# Minibinder design review: an ISAs1 family transposase

A tryptophan beside a short loop marks the binding site on this ISAs1 family transposase from Enterobacteriaceae. The binder has 77 residues and meets the site mainly through its first helix. Every structure and binding outcome here comes from computation, not experiment.

Target sequence: MELKKLMEHISIIPDYRQTWKVEHKLSDILLLTICAVISGAEGWEDIEDFGETHLDFLKQYSDFENGIPVHDTIARVVSCISPAKFHECFINLMRDCHSSDDKDV

Starting binder: QRFFNRRNARFLLLRLRLLVSMAQAEGGFSDEDLEVFERLVEQAMEKLGMSYDEALDFFERNNPEVVRAYRRWRRRQ

Predicted complex (target, then binder):
Amino acid sequence: MELKKLMEHISIIPDYRQTWKVEHKLSDILLLTICAVISGAEGWEDIEDFGETHLDFLKQYSDFENGIPVHDTIARVVSCISPAKFHECFINLMRDCHSSDDKDV
Amino acid sequence: QRFFNRRNARFLLLRLRLLVSMAQAEGGFSDEDLEVFERLVEQAMEKLGMSYDEALDFFERNNPEVVRAYRRWRRRQ
């Protein structure tokens, strides 16, 4: 009966880091950011305003469990994403694009 | 308002990154993509106080291919 305790110990270490580090999911922030910029956002505050105005729409596609992050959080999180990871996330979000079957694009 | 604003610069680079990602998914830079890039150049001049050449250099350091495509597109206009 010690497996339960072991799993609790392991879960505390990884989950604690993830929990304290992420009040808003990265996928939520990226979806919000991409949708806002495509819709004409010209600043970080515009992204927050877009999220607050269109939260019901955004919730059709992602959780937004803790609502919309403040613009400082959006700017900080997005600025820390490497260009290669950003491209990967964008492609995953836009899987329906014209060239989805072609890996050379 | 001659400050180099780090937050404004980061936002323009975000827009550049999105433009490049969309162009890669489409197989290259369309005329519409290069019109969007021209607006990014204008916003760098307005918000960051850059000259036209400074704005092109700023974006070229991050993606030389978009600036090459833009220069070719401008010559055809």

Mutations are always in the binder, and the residues they contact belong to the target.

## 1. Phe11Ser/Gln24Tyr

On helix 1, Phe11 lies against the target's Ala41–Gly43 loop, Trp44 and Ile47, while Gln24 hydrogen-bonds to His87. As a result of these mutations, predicted affinity falls sharply from the start. No reliable pose emerges; serine probably leaves the ring's space unfilled, though Tyr24 may contribute.

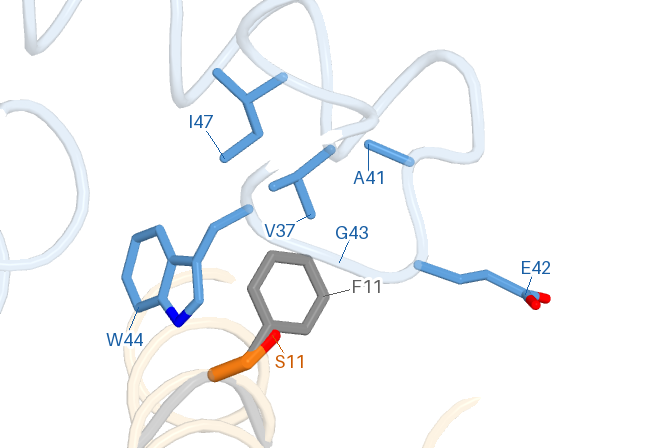
Phe11Ser overlaid on the earlier pose, with the old side chain gray, the new one orange and target residues, including Trp44 and Ile47, blue. Dashes in these pictures mark polar contacts in a single prediction; some don't hold up in repeat predictions, and the text doesn't count them.

## 2. Arg7Gln/Leu18Asn

Arg7, early in helix 1, hydrogen-bonds with target Trp44 and His71 and forms salt bridges with Glu45 and Asp72. Leu18 touches Val37 and Phe90. This mutant should bind far less avidly than the running best. Its placement is uncertain, plausibly because both charge pairing and hydrophobic contact are removed.

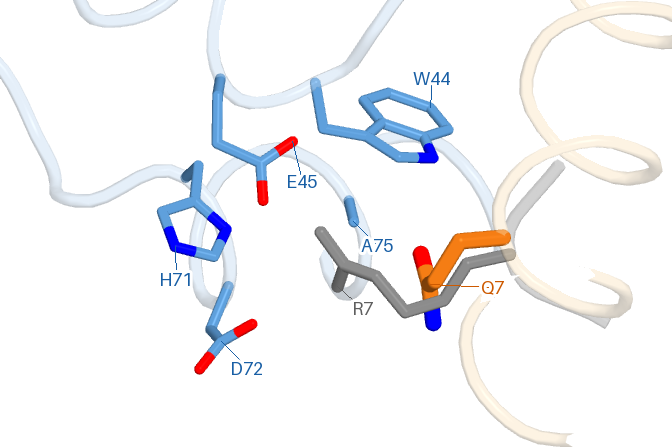
Arg7Gln overlaid on the earlier pose, near target Trp44, Glu45 and Asp72.

## 3. Arg17Val/Glu26Trp

Further along helix 1, Arg17 rests on target Pro83 and Phe86, while Glu26 has no lasting contact. The pair is predicted to be roughly neutral for binding and is not kept. Val17 touches His87 and Trp26 reaches Met94, perhaps offsetting the lost arginine contacts.

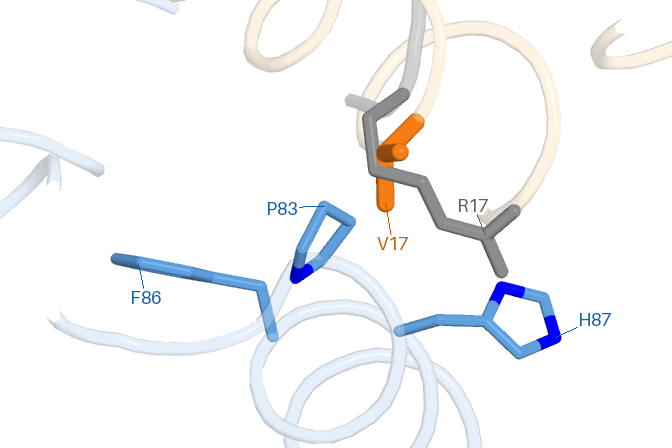
Arg17Val with target Pro83, Phe86 and His87.

## 4. Arg10Asn/Phe11Tyr

Arg10 touches target Ser79, and neighboring Phe11 sits against the loop and Trp44. With these mutations, modelled affinity drops steeply. No dependable complex results. Tyrosine's hydroxyl may be hard to accommodate there, but its effect cannot be separated from that of Asn10.

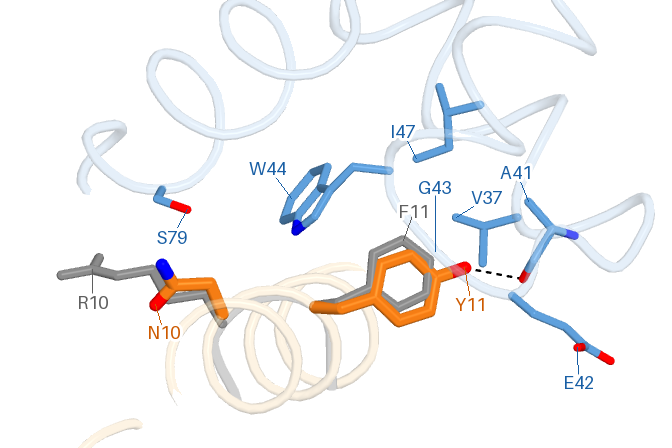
Arg10Asn/Phe11Tyr with target Trp44, Ile47 and Ser79.

## 5. Phe11Tyr/Ser21Asn

The loop-facing Phe11 now changes along with Ser21, which hydrogen-bonds to target His87 and touches Phe90. The mutant is expected to bind much less avidly than the running best. Its pose is unresolved. A second loss with Tyr11 casts suspicion on the hydroxyl without isolating it.

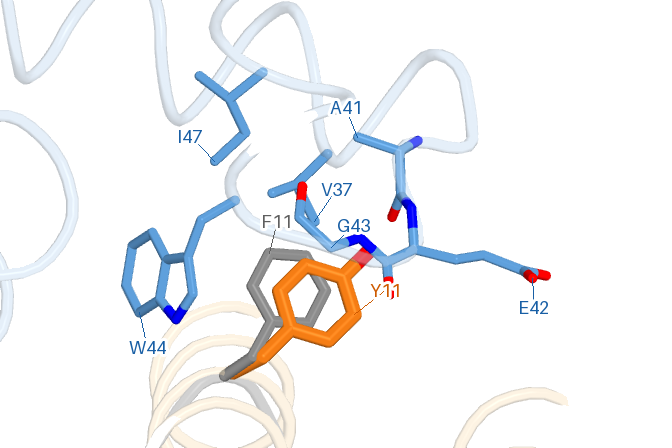
Phe11Tyr overlaid on the earlier pose, near target Ala41–Trp44.

## 6. Arg10Glu/Lys47Arg

Arg10 lies against target Ser79, and Lys47, on helix 2, hydrogen-bonds to the Glu42 backbone. The combination is computed to be highly favorable for binding and becomes the running best.

Glu10 now leans on Trp44, and Arg47 keeps the backbone bond. Binder Phe11 gains contact with Val37, while binder Arg7 gains Ala75 but loses its links to Glu45 and His71. An acid may ease repulsion within this arginine-rich helix and help it settle, although neither mutation is tested alone.

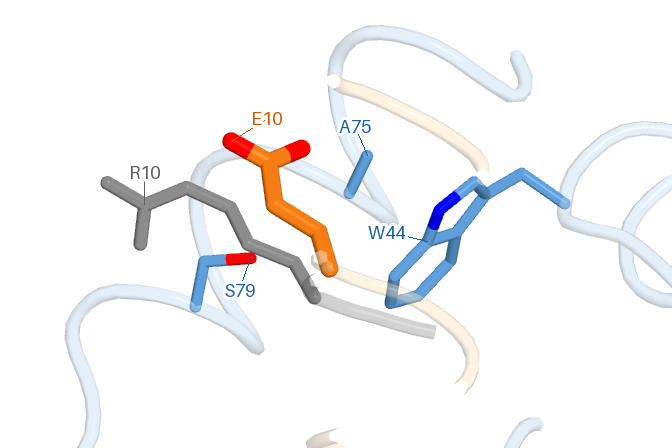
Arg10Glu with target Trp44, Ala75 and Ser79.

## 7. Leu18Val/Ser21Phe

Leu18 spans target Ile34, Val37 and Phe90, and Ser21 bonds to His87. As a result of the two mutations, predicted affinity decreases. Val18 reaches only Val37, while Phe21 touches His87 and Phe90 without the hydrogen bond. Shorter reach and the missing hydroxyl are likely causes.

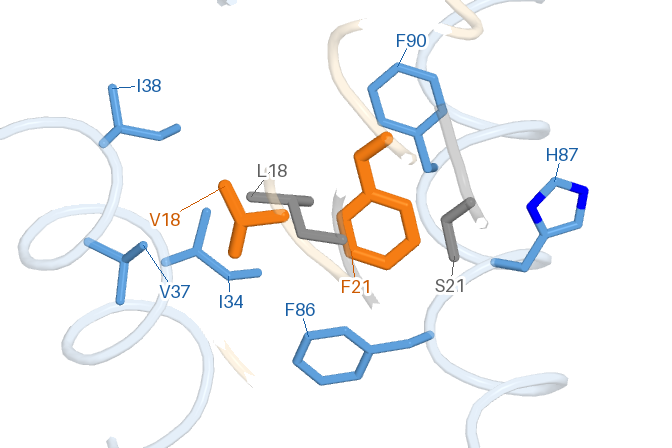
Leu18Val/Ser21Phe with target Ile34, Val37, His87 and Phe90.

## 8. Glu10Gln/Phe11Leu

Glu10 and Phe11 both contact target Trp44, with Phe11 also covering Val37, the loop and Ile47. This mutant should bind far more weakly than the running best. The binder shifts: Leu11 retains only Gly43 and Trp44, Gln10 bonds to Ser79, and binder Arg15 bonds to the Glu42 backbone. The new polar contacts apparently cannot replace a broad aromatic face.

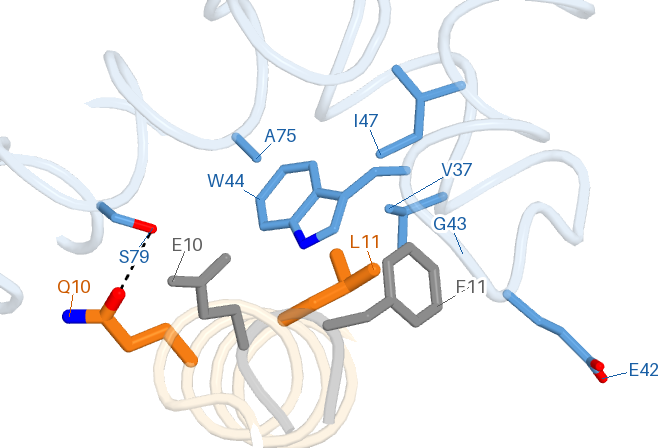
Glu10Gln/Phe11Leu with target Gly43, Trp44 and Ser79.

## 9. Arg7Tyr/Ser21Met

Arg7 engages target Trp44, Ala75 and Asp72, while Ser21 meets His87 and Phe90. The pair is predicted to be very unfavorable for binding. No trustworthy pose is found, perhaps because tyrosine cannot form the salt bridge and methionine lacks serine's hydroxyl.

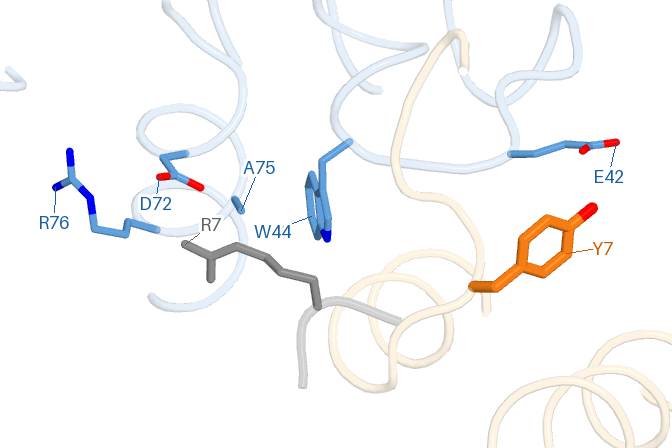
Arg7Tyr overlaid on the earlier pose, near target Trp44, Asp72 and Ala75.

## 10. Arg15Tyr/Ser21Trp

Arg15 only grazes target Val37, whereas Ser21 sits close to His87 and Phe90. With both replaced, computed affinity decreases greatly. The binder cannot be placed with confidence. Tryptophan may crowd a spot suited to serine, though Tyr15 could also be responsible.

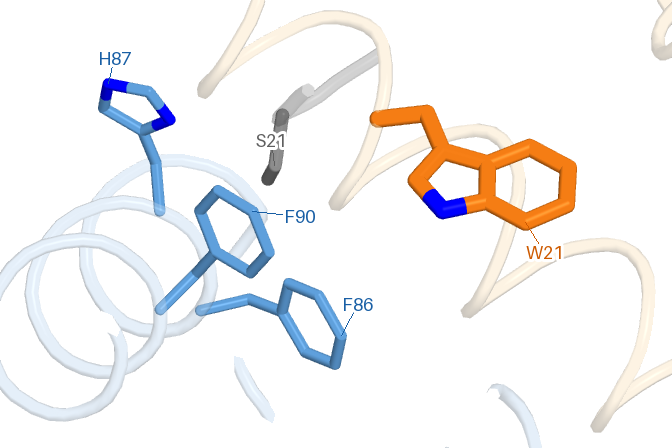
Ser21Trp overlaid on the earlier pose, near target Phe86, His87 and Phe90.

## 11. Arg15Leu/Leu18Ile

Arg15 brushes target Val37, and Leu18 fills the space by Ile34, Val37 and Phe90. The mutant should bind much less avidly than the running best. There is no reliable pose to explain why. Isoleucine, like valine, branches near the backbone, so shape may matter at position 18.

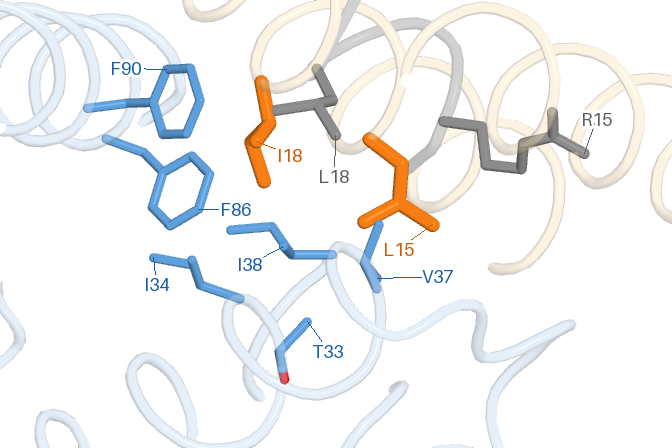
Arg15Leu/Leu18Ile with target Ile34, Val37 and Phe90.

## 12. Arg7Met/Phe11Met

Arg7 and Phe11 both lie against target Trp44, and Arg7 pairs with Asp72. Two methionines here are modelled as strongly unfavorable for binding. The pose is undefined; flexible, neutral chains presumably replace neither the charge nor the flat ring.

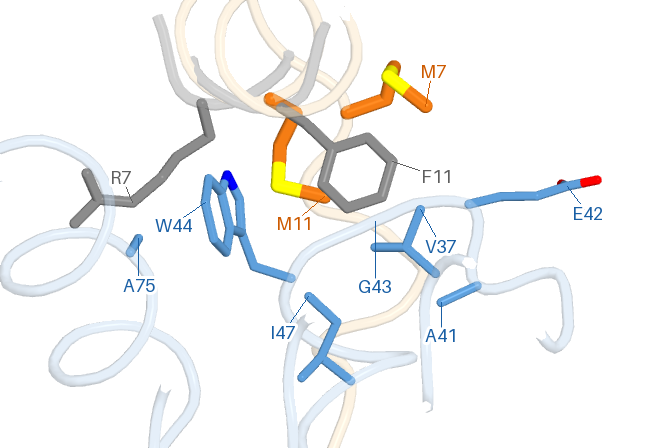
Arg7Met/Phe11Met overlaid on the earlier pose, near target Trp44, Ile47 and Ala75.

## 13. Ser21Pro/Arg47Lys

Ser21 hydrogen-bonds to target His87, and Arg47 to the Glu42 backbone. As a result of these mutations, expected affinity declines. Lys47 keeps its bond, while Pro21 touches His87, Phe90 and Ile91 but forms none. Binder Arg17 also loses its bond to the Ile81 backbone. Proline may distort helix 1, though the return to lysine could contribute.

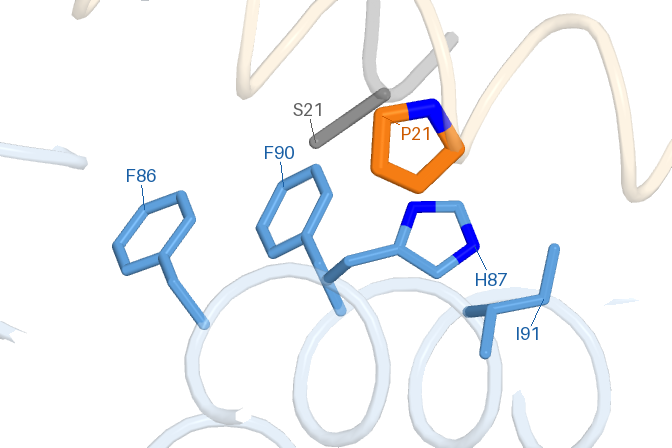
Ser21Pro with target His87, Phe90 and Ile91.

## 14. Arg7Gln/Phe11Ile

Arg7 supplies the salt bridge to target Asp72, and Phe11 covers the loop beside Trp44. This mutant is predicted to bind far less tightly than the running best. It has no convincing pose, which again suggests a need for the charge, the ring or both.

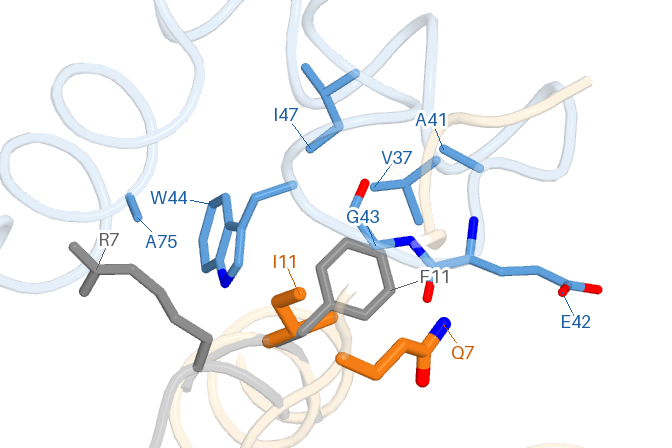
Arg7Gln/Phe11Ile overlaid on the earlier pose, near target Val37, Trp44 and Ala75.

## 15. Asn62Asp/Asn63Glu

Neither Asn62, on helix 3, nor Asn63, in the following loop, contacts the target consistently. The pair is predicted to be favorable for binding and is carried forward in the running best.

Glu63 lies against target His87 and hydrogen-bonds to it, while Asp62 just skims Pro83. In the binder, Val20 also meets His87, Gln24 lets go of it, and Arg47 loses its Glu42 bond. Glutamate's reach and carboxylate may suit the histidine, but the gain belongs to both mutations together.

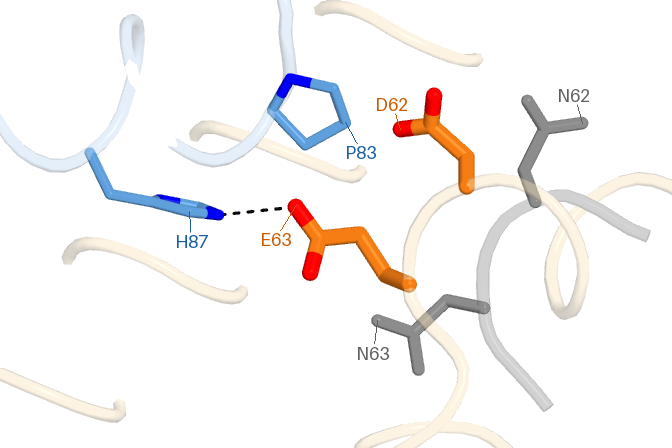
Asn62Asp/Asn63Glu with target Pro83 and His87.

## 16. Arg17Lys/Ser21Thr

Arg17 bonds to the target's Ile81 backbone and lies across Pro83 and Phe86, while Ser21 bonds to His87. With these mutations, predicted affinity falls sharply. Lys17 merely brushes His87, and Thr21 touches Phe90 and Ile91 without the hydrogen bond. Lysine lacks arginine's flat guanidinium group, and threonine's methyl may misdirect the hydroxyl; either could explain the loss.

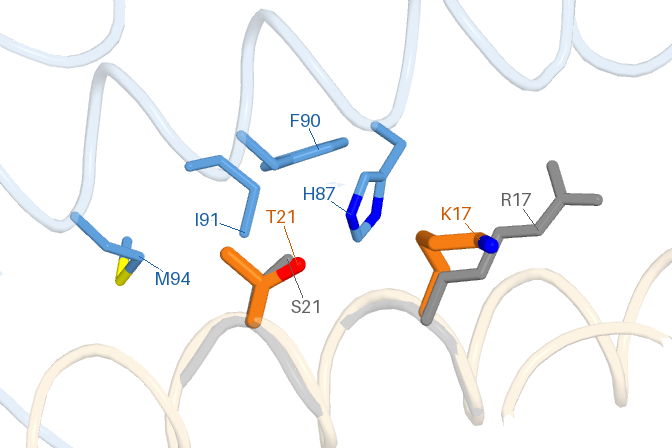
Arg17Lys/Ser21Thr, with the old binder overlaid on the new pose, near target His87, Phe90 and Ile91.

## What this target wants

The best design overall is mutant 15, carrying Arg10Glu/Lys47Arg/Asn62Asp/Asn63Glu. Its interface is confidently modelled, and it is predicted to bind far better than the start.

Final binder: QRFFNRRNAEFLLLRLRLLVSMAQAEGGFSDEDLEVFERLVEQAMERLGMSYDEALDFFERDEPEVVRAYRRWRRRQ

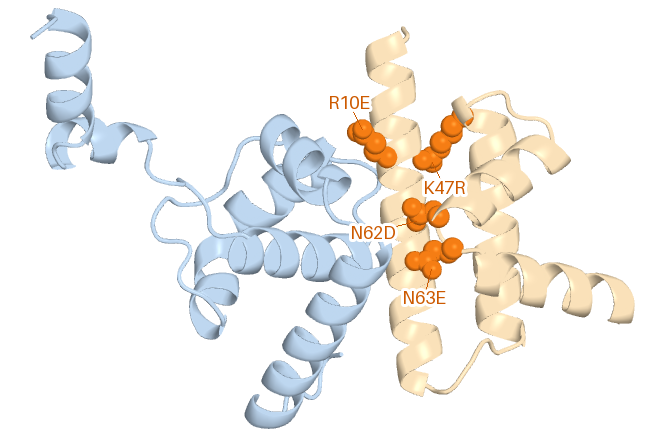
The final complex, with the target pale blue, the binder pale orange and side chains that differ from the start as orange spheres.

The predictions favor a helix running from target Trp44 to His87, with the caveat that every mutation is tested in a pair. At one end, binder Arg7 offers a positive charge to Asp72, and Phe11 sets a plain aromatic ring against Trp44 and the loop. In the middle, binder Leu14 (never varied) and Leu18 cover the hydrophobic surface around Val37, while Arg17 reaches the Ile81 backbone. At the other end, a small hydroxyl at binder position 21 suits His87. Around this core, the binder fares better with Glu10 plus Arg47, and with acids at 62 and 63.

The predictions argue against replacing the binder's Arg7 or Phe11, branching position 18 near the backbone, or putting proline or larger side chains at 21. Even chemically similar replacements along this face are best treated with caution.